Mutations in a nanobody modelled against a phosphoglycerate mutase family protein

The target is a phosphoglycerate mutase family protein from Micrococcaceae, with the sequence: MTLTFVRHGLCKETREARFGADGPLDRSSAPRAPLSGARQALISPTMICRDSAAALGLGPHVVAGPSPADYGTWRGLTLSEVPPSELDQWRRDPGFVGHGGESIFALIDRTVEWLRSLPADEDLVVVTHSENIRASVAAATGGVEQYWTGGPRQLRPFEAYAIDLPLTLRT

The starting nanobody, numbered sequentially like the target, is: QVQLQESGGGLVQAGGSLRLSCKASGIPLSRNFMTWYRQAPGKERELVALILPDDEPNTVDSVKGRFTISRDNVQNTVYLEMNNLKPEDTAVYYCNADRPGSTKEYWGQGTQVTVSS

Backbone model:
């Protein structure tokens, strides 16, 4: 089973580099032509993912993609607004919860459960957030160390990245 | 044996542009958080820009729209493109590499940027 992730497009908050960014798609960031053919996609439950799927010409879609990370008190903050010591801990410690949201460990754990809930015999397209792609790679490879470095070297807005699910995650 | 070497600093008039480079040896930059910091005289060091290991760039509010961080994996170099420079941008700029899951981080020597009014 192959999952193809599509990174969502840009909105005002993503251009401002705010944690937990969401909002209406900046239409200027959309590809000039949609993907060929009407295809069903799973989307994360955010406005930017819904708008991005529509911009790609993806047909009927199901809100069954993973939720973005819960950044707690960091939500809406920029890098300069986050306490530097907390930012440093977050980068080094996947168990960090100082923002009152979810840790990277917790995100990976619920991503494992989400992956196990998927139809076993289908190749799927998923429109989602960068942290969900990172967590899915970590879940599929069995290693939290893969969260930051296991995925694509560069994943721009609207770019696709495919993974094959291991047998240990199939139902 | 890991070395980060900044270059491209200098004296520039207000409204001008500079491109800082941070060349690494001994590590691949694509596997690190790469950060530009700056420190003005008498002030604490402050974060300016960060690029994640997956090349997702982030900049702080005070330089948003004027500075751009990017990475060249072939040259193993991180850049800070600085446009519309202001006297308050005068500082020593430092490159930092921080490997995920490690307590080790690496610093460059710093490069001086001076913006005259």
């Amino acid at each position: 089973m192959t999952l193809t992730f599509v990174r969502h497009g840009l909105c005002k908050e993503t251009r401002e580099a705010r944690f937990g960014a969401d909002g209406p798609l900046d239409r200027s960031s959309a590809p000039r032509a949609p993907l060929s053919g009407a295809r069903q996609a799973l989307i994360s439950p955010t406005m930017i993912c819904r708008d991005s799927a529509a911009a790609l010409g993806l047909g009927p879609h199901v809100v069954a993609g993973p939720s973005p990370a819960d950044y707690g008190t960091w939500r809406g903050l920029t890098l300069s607004e986050v306490p530097p010591s907390e930012l440093d801990q977050w980068r080094r410690d996947p168990g960090f919860v100082g923002h009152g949201g979810e840790s990277i460990f917790a995100l990976i754990d619920r991503t494992v459960e989400w992956l196990r809930s998927l139809p076993a015999d289908e190749d799927l397209v998923v429109v989602t957030h960068s942290e969900n792609i990172r967590a899915s790679v970590a879940a599929a490879t069995g290693g939290v160390e893969q969260y930051w470095t296991g995925g694509p070297r560069q994943l721009r807005p609207f770019e696709a990245y495919a993974i094959d699910l291991p047998l240990t995650l199939r139902t | 044996q890991v070395q980060l070497q900044e270059s491209g600093g200098g004296l520039v008039q207000a409204g001008g542009s500079l491109r800082l480079s941070c060349k690494a040896s001994g590590i691949p930059l694509s596997r690190n958080f790469m950060t530009w910091y700056r420190q003005a005289p008498g002030k604490e060091r402050e974060l300016v820009a960060l690029i994640l290991p997956d090349d997702e760039p982030n900049t702080v509010d005070s330089v948003k729209g004027r500075f751009t961080i990017s990475r060249d994996n072939v040259q193993n170099t991180v850049y800070l493109e600085m446009n519309n420079l202001k006297p308050e941008d005068t500082a020593v700029y430092y490159c930092n590499a921080d490997r995920p899951g490690s307590t080790k981080e690496y610093w460059g020597q710093g490069t001086q940027v001076t913006v005259s009014s």

All structures and effects described here come from computation, and none has been measured.

The first trial, D98V in CDR3, makes predicted binding stronger. The binder's Asp98 forms salt bridges with target Arg91 and Arg92, whereas valine packs against the same two residues, and binder Gly101 gains a backbone hydrogen bond to Arg91. Arginine has a hydrocarbon stem as well as a charged tip, and covering the stems may be worth more here than pairing the charges. Val98 is carried forward.

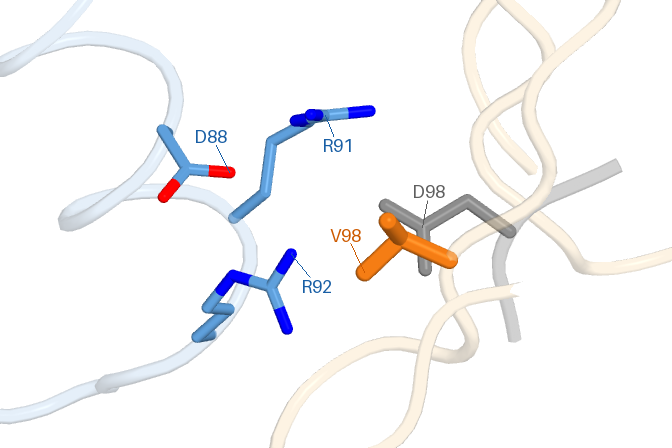
D98V beside target Asp88, Arg91 and Arg92, with the old side chain in gray, the new one in orange and target residues in blue. Each close-up shows one of several predicted models, with close polar atoms joined by dashes; the text counts only contacts that most of the models share.

V98K changes the same position, and predicted binding is stronger again. Lysine keeps the packing against target Arg92 but not Arg91, and the nanobody shifts. Its framework Tyr37 gains hydrogen bonds to target Asp88 and Arg92, while its Leu50, Asp54 and Val60 lose contacts. A positive residue beside two arginines is an unexpected fit, so the benefit may come from the new pose. Lys98 is kept.

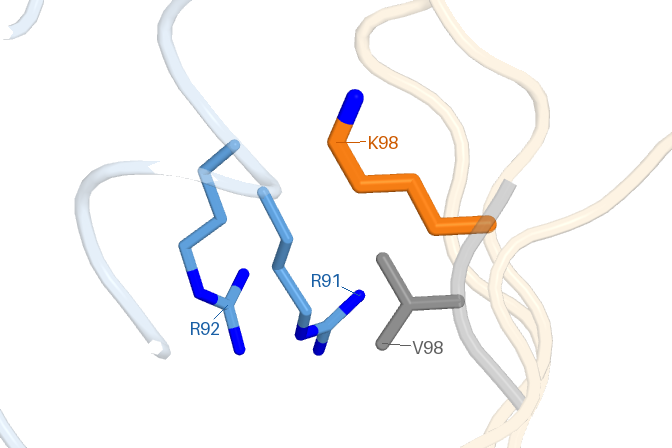
V98K with target Arg91 and Arg92.

With N96W, also in CDR3, predicted binding is much weaker. The binder's Asn96 makes a hydrogen bond to target Arg91, and the tryptophan variant cannot be placed reliably on the target. A large indole ring probably does not fit where the small amide sits.

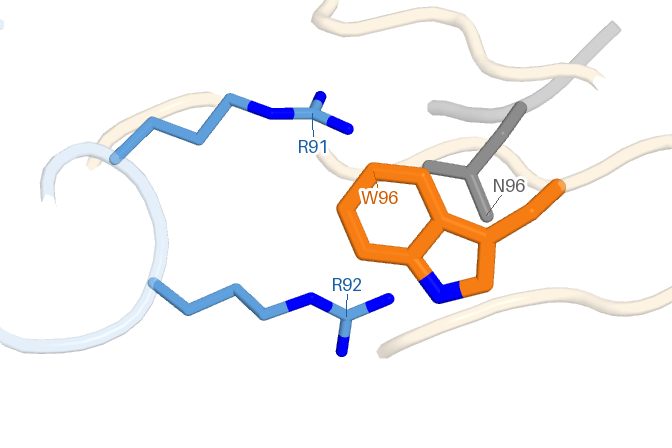
N96W with target Arg91 and Arg92.

R31N in CDR1 gives weaker predicted binding than the best design so far. The binder's Arg31 lies against target Thr149 and hydrogen bonds to its backbone. Asparagine keeps the packing but bonds to target Arg153 instead. The nanobody moves, regaining the salt bridge from its Asp54 to target Arg134 but losing the Tyr37 contacts acquired with Lys98. The position may prefer a longer, positive side chain, and Arg31 stays.

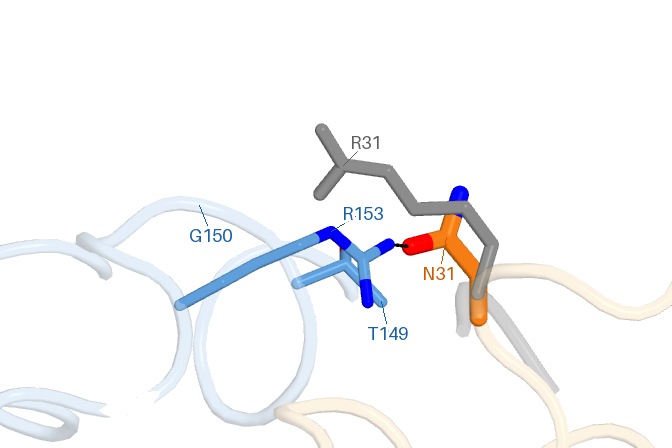
R31N with target Thr149, Gly150 and Arg153.

Predicted binding is stronger with L52F+T103D. In CDR2, phenylalanine packs against target Trp90 and Trp148 as leucine does, but offers them an aromatic face. In CDR3, Thr103 has no lasting contact, whereas aspartate forms a salt bridge with target Arg92. The pose shifts too: binder Leu47 and Leu50 meet target Leu79 and Asp54 pairs with Arg134 again, while binder Tyr37 leaves Asp88. Either mutation could be responsible, and both are carried forward.

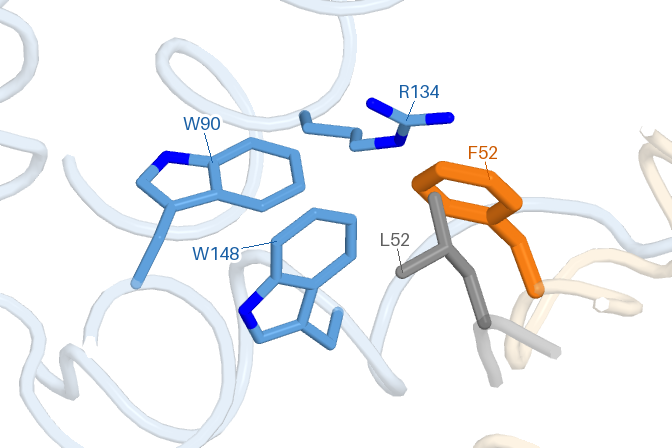
L52F with target Trp90, Arg134 and Trp148.

P100L in CDR3 leaves predicted binding far weaker. The binder's Pro100 rests against target Trp148, and with leucine no dependable pose emerges. Since leucine is also hydrophobic, the loss may reflect proline's compact shape or its restraint of the loop backbone.

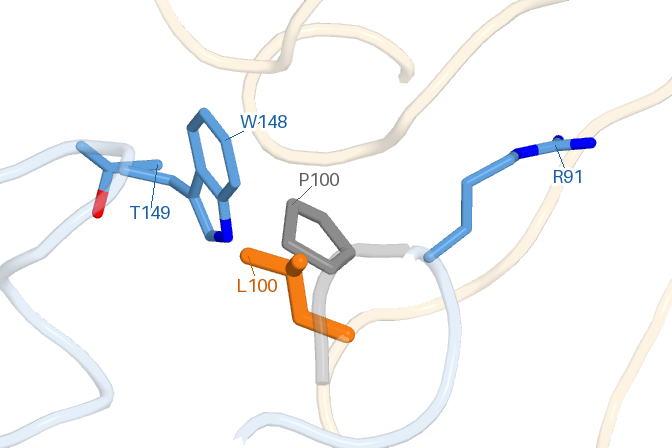
P100L with target Arg91, Trp148 and Thr149.

The next trial combines L29S+F52Y+K98V and yields stronger predicted binding. Neither residue at binder position 29 has a persistent target contact. Tyr52 retains both target tryptophans and also packs against Arg134, a suitable neighbour for a ring with a polar edge. Restoring Val98 keeps the packing on target Arg91 and Arg92 and removes a positive charge near Arg92, at the cost of a salt bridge that Lys98 makes with target Asp88 in the preceding design. Elsewhere, binder Phe33 reaches Trp90 and binder Asp55 pairs with Arg153, while binder Asp103 loses its salt bridge. The gain cannot be assigned to one mutation, and all three enter the best design so far.

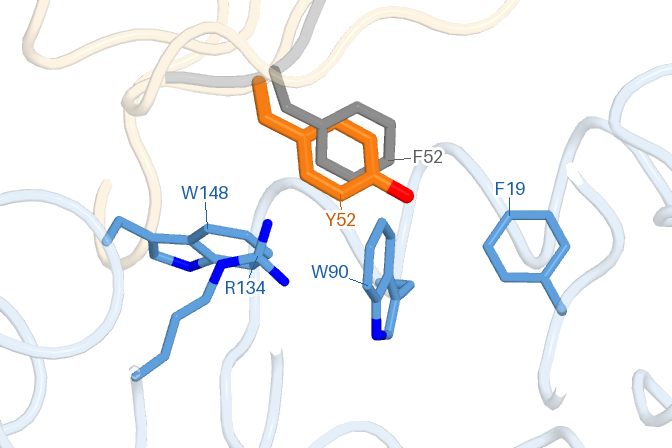
F52Y with target Phe19, Trp90, Arg134 and Trp148.

For Y52H+R99Y+E105Q, predicted binding is weaker. The smaller histidine keeps only Trp148 of Tyr52's three target partners. In CDR3, Tyr99 gives up the salt bridge of Arg99 to target Glu145, and Gln105 only grazes Arg92, with which Glu105 pairs. Binder Glu56 also loses its salt bridge to target Arg134. Reduced packing and lost charge pairs are both plausible causes, and the mutations are dropped.

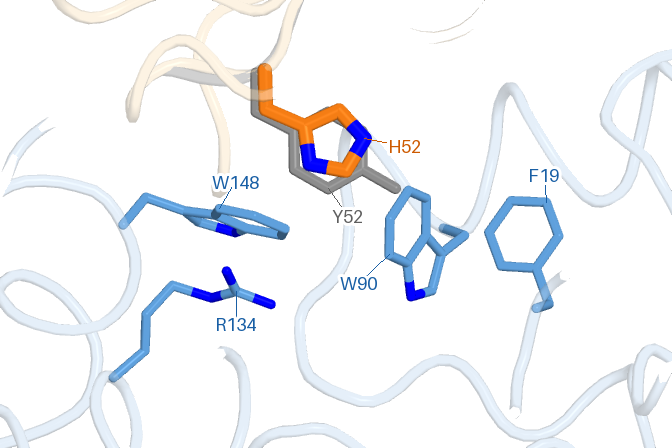
Y52H with target Phe19, Trp90, Arg134 and Trp148.

E56W+G101E makes predicted binding much weaker. Tryptophan in CDR2 cannot replace the salt bridge from Glu56 to target Arg134, and only brushes Arg7 and Leu155. Glu101 packs against target Pro94, Val144 and Trp148, and its backbone hydrogen bond moves from Arg92 to Arg91. These additions evidently do not compensate, and binder Phe33, Tyr52 and Asp55 each lose a contact as well.

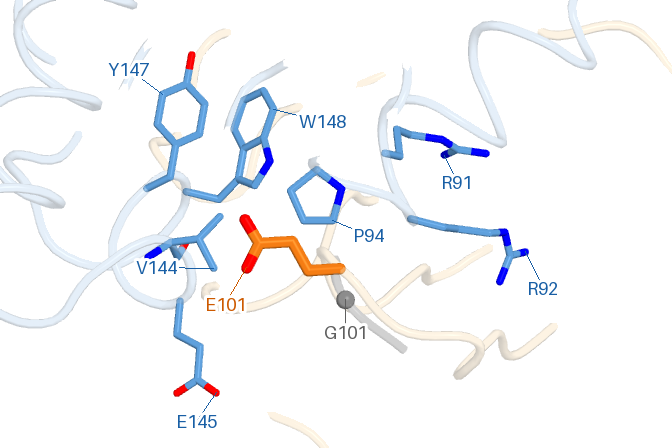
G101E with target Arg91, Arg92, Pro94, Val144, Glu145, Tyr147 and Trp148.

After F33A in CDR1, predicted binding is far weaker. The binder's Phe33 packs against target Trp90, Arg91 and Trp148, and the alanine variant has no trustworthy pose. Because this mutation is made alone, it suggests that the ring is an anchor whose space a methyl group cannot fill.

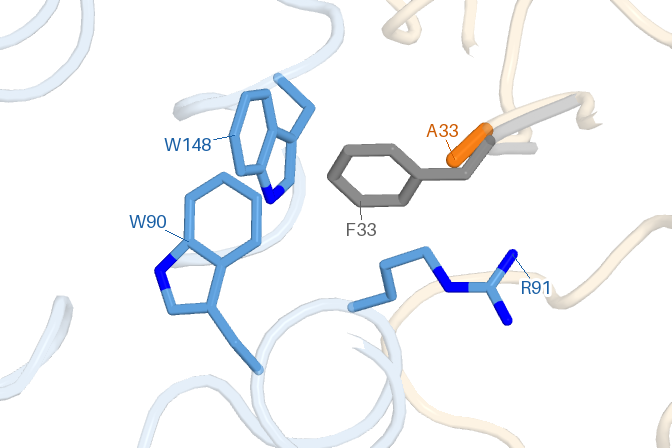
F33A, overlaid on the earlier design's pose, with target Trp90, Arg91 and Trp148.

Much weaker predicted binding also follows F33R+S102K, and the position of the nanobody is again uncertain. Arginine would put a flexible, charged chain in place of the ring next to target Arg91, while lysine would add positive charge where binder Ser102 lightly touches target Arg92. Repulsion may compound the loss of the ring, although the two effects are not separated.

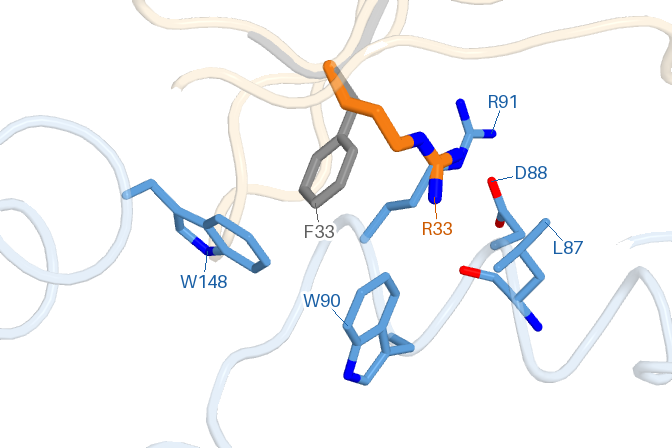
F33R, overlaid on the earlier design's pose, with target Leu87, Asp88, Trp90, Arg91 and Trp148.

With P57L+G101R, predicted binding is far weaker than for the best design so far. Binder Pro57 has no stable contact, and leucine only skims target Arg156. Arg101 keeps the backbone bond to target Arg92, packs against Pro94, Val144 and Glu145, and forms a salt bridge with Glu145. However, binder Tyr37, Leu47 and Pro53 lose contacts. Proline and glycine may both help shape their loops, although neither is replaced alone.

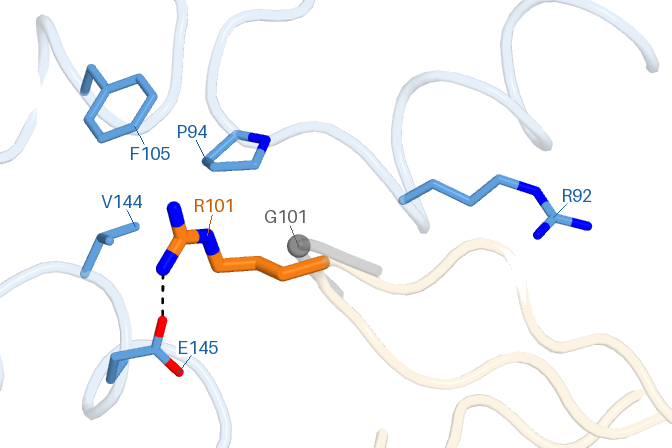
G101R with target Arg92, Pro94, Phe105, Val144 and Glu145.

The single CDR2 mutation L50Y results in much weaker predicted binding. Tyrosine still packs against target Leu79, as leucine does, but the binder's framework Asp61 loses its hold on target Thr78 and Ser80. The larger ring may prop this edge of the interface open.

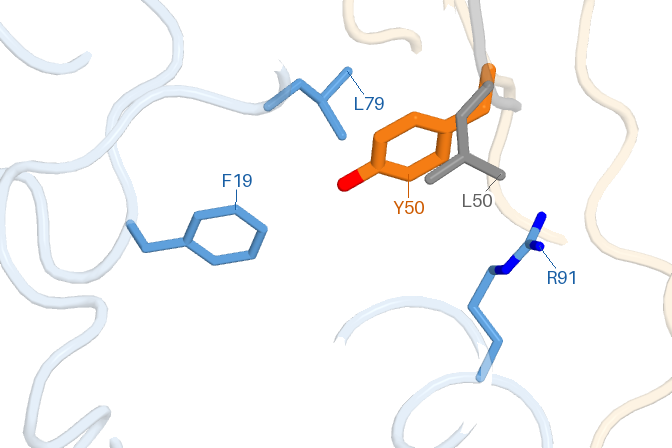
L50Y with target Phe19, Leu79 and Arg91.

Under F33W+E105W, predicted binding is far weaker. Binder Trp33 keeps the partners of Phe33 and adds a hydrogen bond to the backbone of target Arg91, whereas Trp105 loses the salt bridge to Arg92 and finds no replacement. The nanobody shifts, and its Tyr52 and Glu56 leave target Arg134. Extra bulk at position 33 or the missing charge at 105 could be the cause.

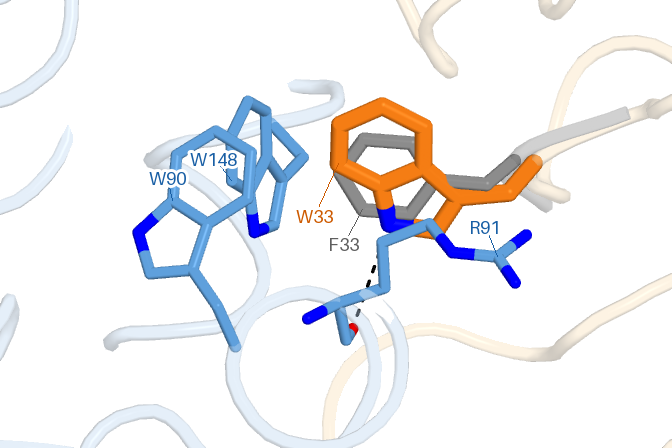
F33W with target Trp90, Arg91 and Trp148.

R31K leaves predicted binding about the same. In the best design so far, binder Arg31 forms a salt bridge with target Glu145, whereas lysine makes only a glancing contact with Thr149. That bridge therefore seems dispensable. Together with the earlier asparagine result, this suggests that a long, positive side chain is enough. Arg31 is retained.

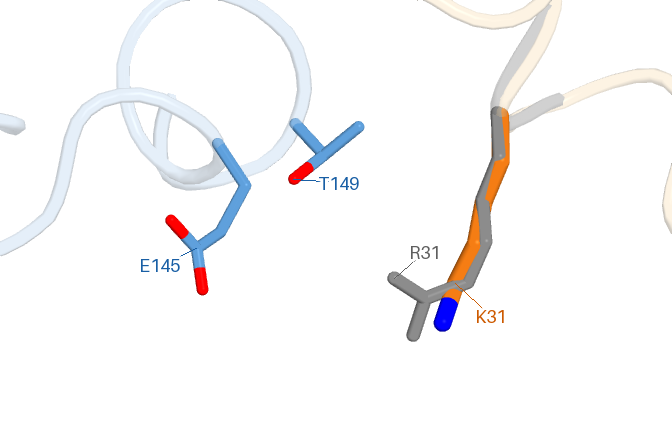
R31K with target Glu145 and Thr149.

Predicted binding is weaker with D54A+P57R+R99D. Binder Ala54 loses the aspartate's salt bridge to target Arg134 and its backbone bond to Gln154. Arg57 brings a positive charge near target Arg156, and Asp99 cannot pair with target Glu145 as Arg99 does. Binder Asp55 also loses its bridge to Arg153. All three mutations appear to worsen the match of charges, and a few new contacts elsewhere do not offset them.

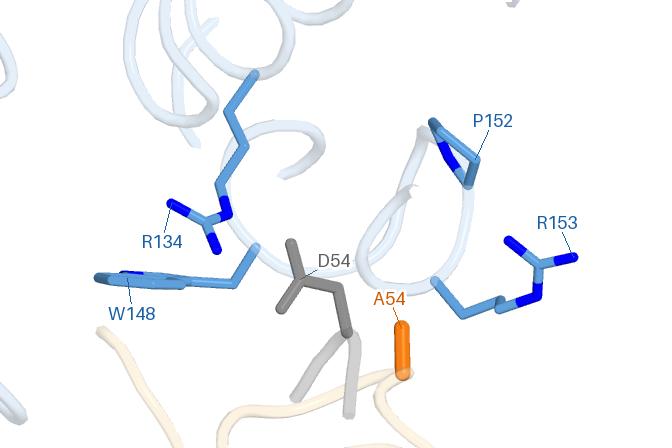
D54A with target Arg134, Trp148, Pro152 and Arg153.

V98T produces essentially no change in predicted binding. Threonine keeps valine's packing against target Arg92 but not Arg91, and binder Asn96 loses its hydrogen bond to Arg91. The position seems to tolerate a hydroxyl group on a side chain of similar shape. Val98 remains.

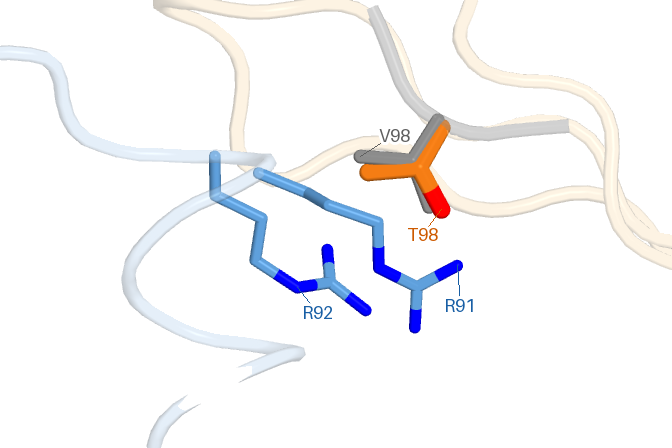
V98T with target Arg91 and Arg92.

The best design overall carries L29S+L52Y+D98V+T103D relative to the start. Its predicted binding is far stronger than that of the starting nanobody, and its interface is modelled with confidence. Its sequence is: QVQLQESGGGLVQAGGSLRLSCKASGIPSSRNFMTWYRQAPGKERELVALIYPDDEPNTVDSVKGRFTISRDNVQNTVYLEMNNLKPEDTAVYYCNAVRPGSDKEYWGQGTQVTVSS

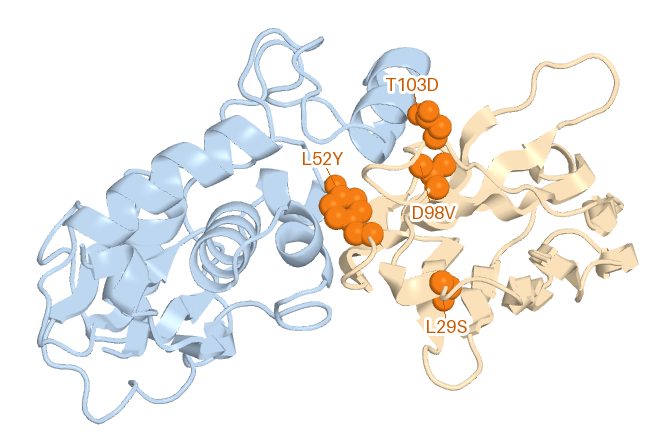
The final complex, with the target in pale blue, the binder in pale orange and side chains that differ from the start as orange spheres.

The predictions favor a binder that covers target Trp90, Arg91 and Trp148 with well-fitted rings: phenylalanine at binder position 33, proline at 100 and, on evidence from combined mutations, tyrosine at 52. Beside target Arg91 and Arg92, they favor a small polar residue at 96 and valine or threonine at 98. Lysine also serves at 98, while the original aspartate is less favorable despite its salt bridges. Leucine at 50 suits target Leu79 and leaves binder Asp61 in reach of Thr78 and Ser80.

Around this core, the favored design matches charges, although most of these pairs are not tested singly. Binder Asp54 and Glu56 face target Arg134, Asp55 faces Arg153, Glu105 faces Arg92, and Arg99 faces Glu145, while position 31 accepts arginine or lysine. The predictions argue against removing the ring at 33, adding bulk at 50 or 96, and replacing Pro100. Less directly, they also disfavor giving up the acidic residues or Gly101, even when the replacement makes new contacts.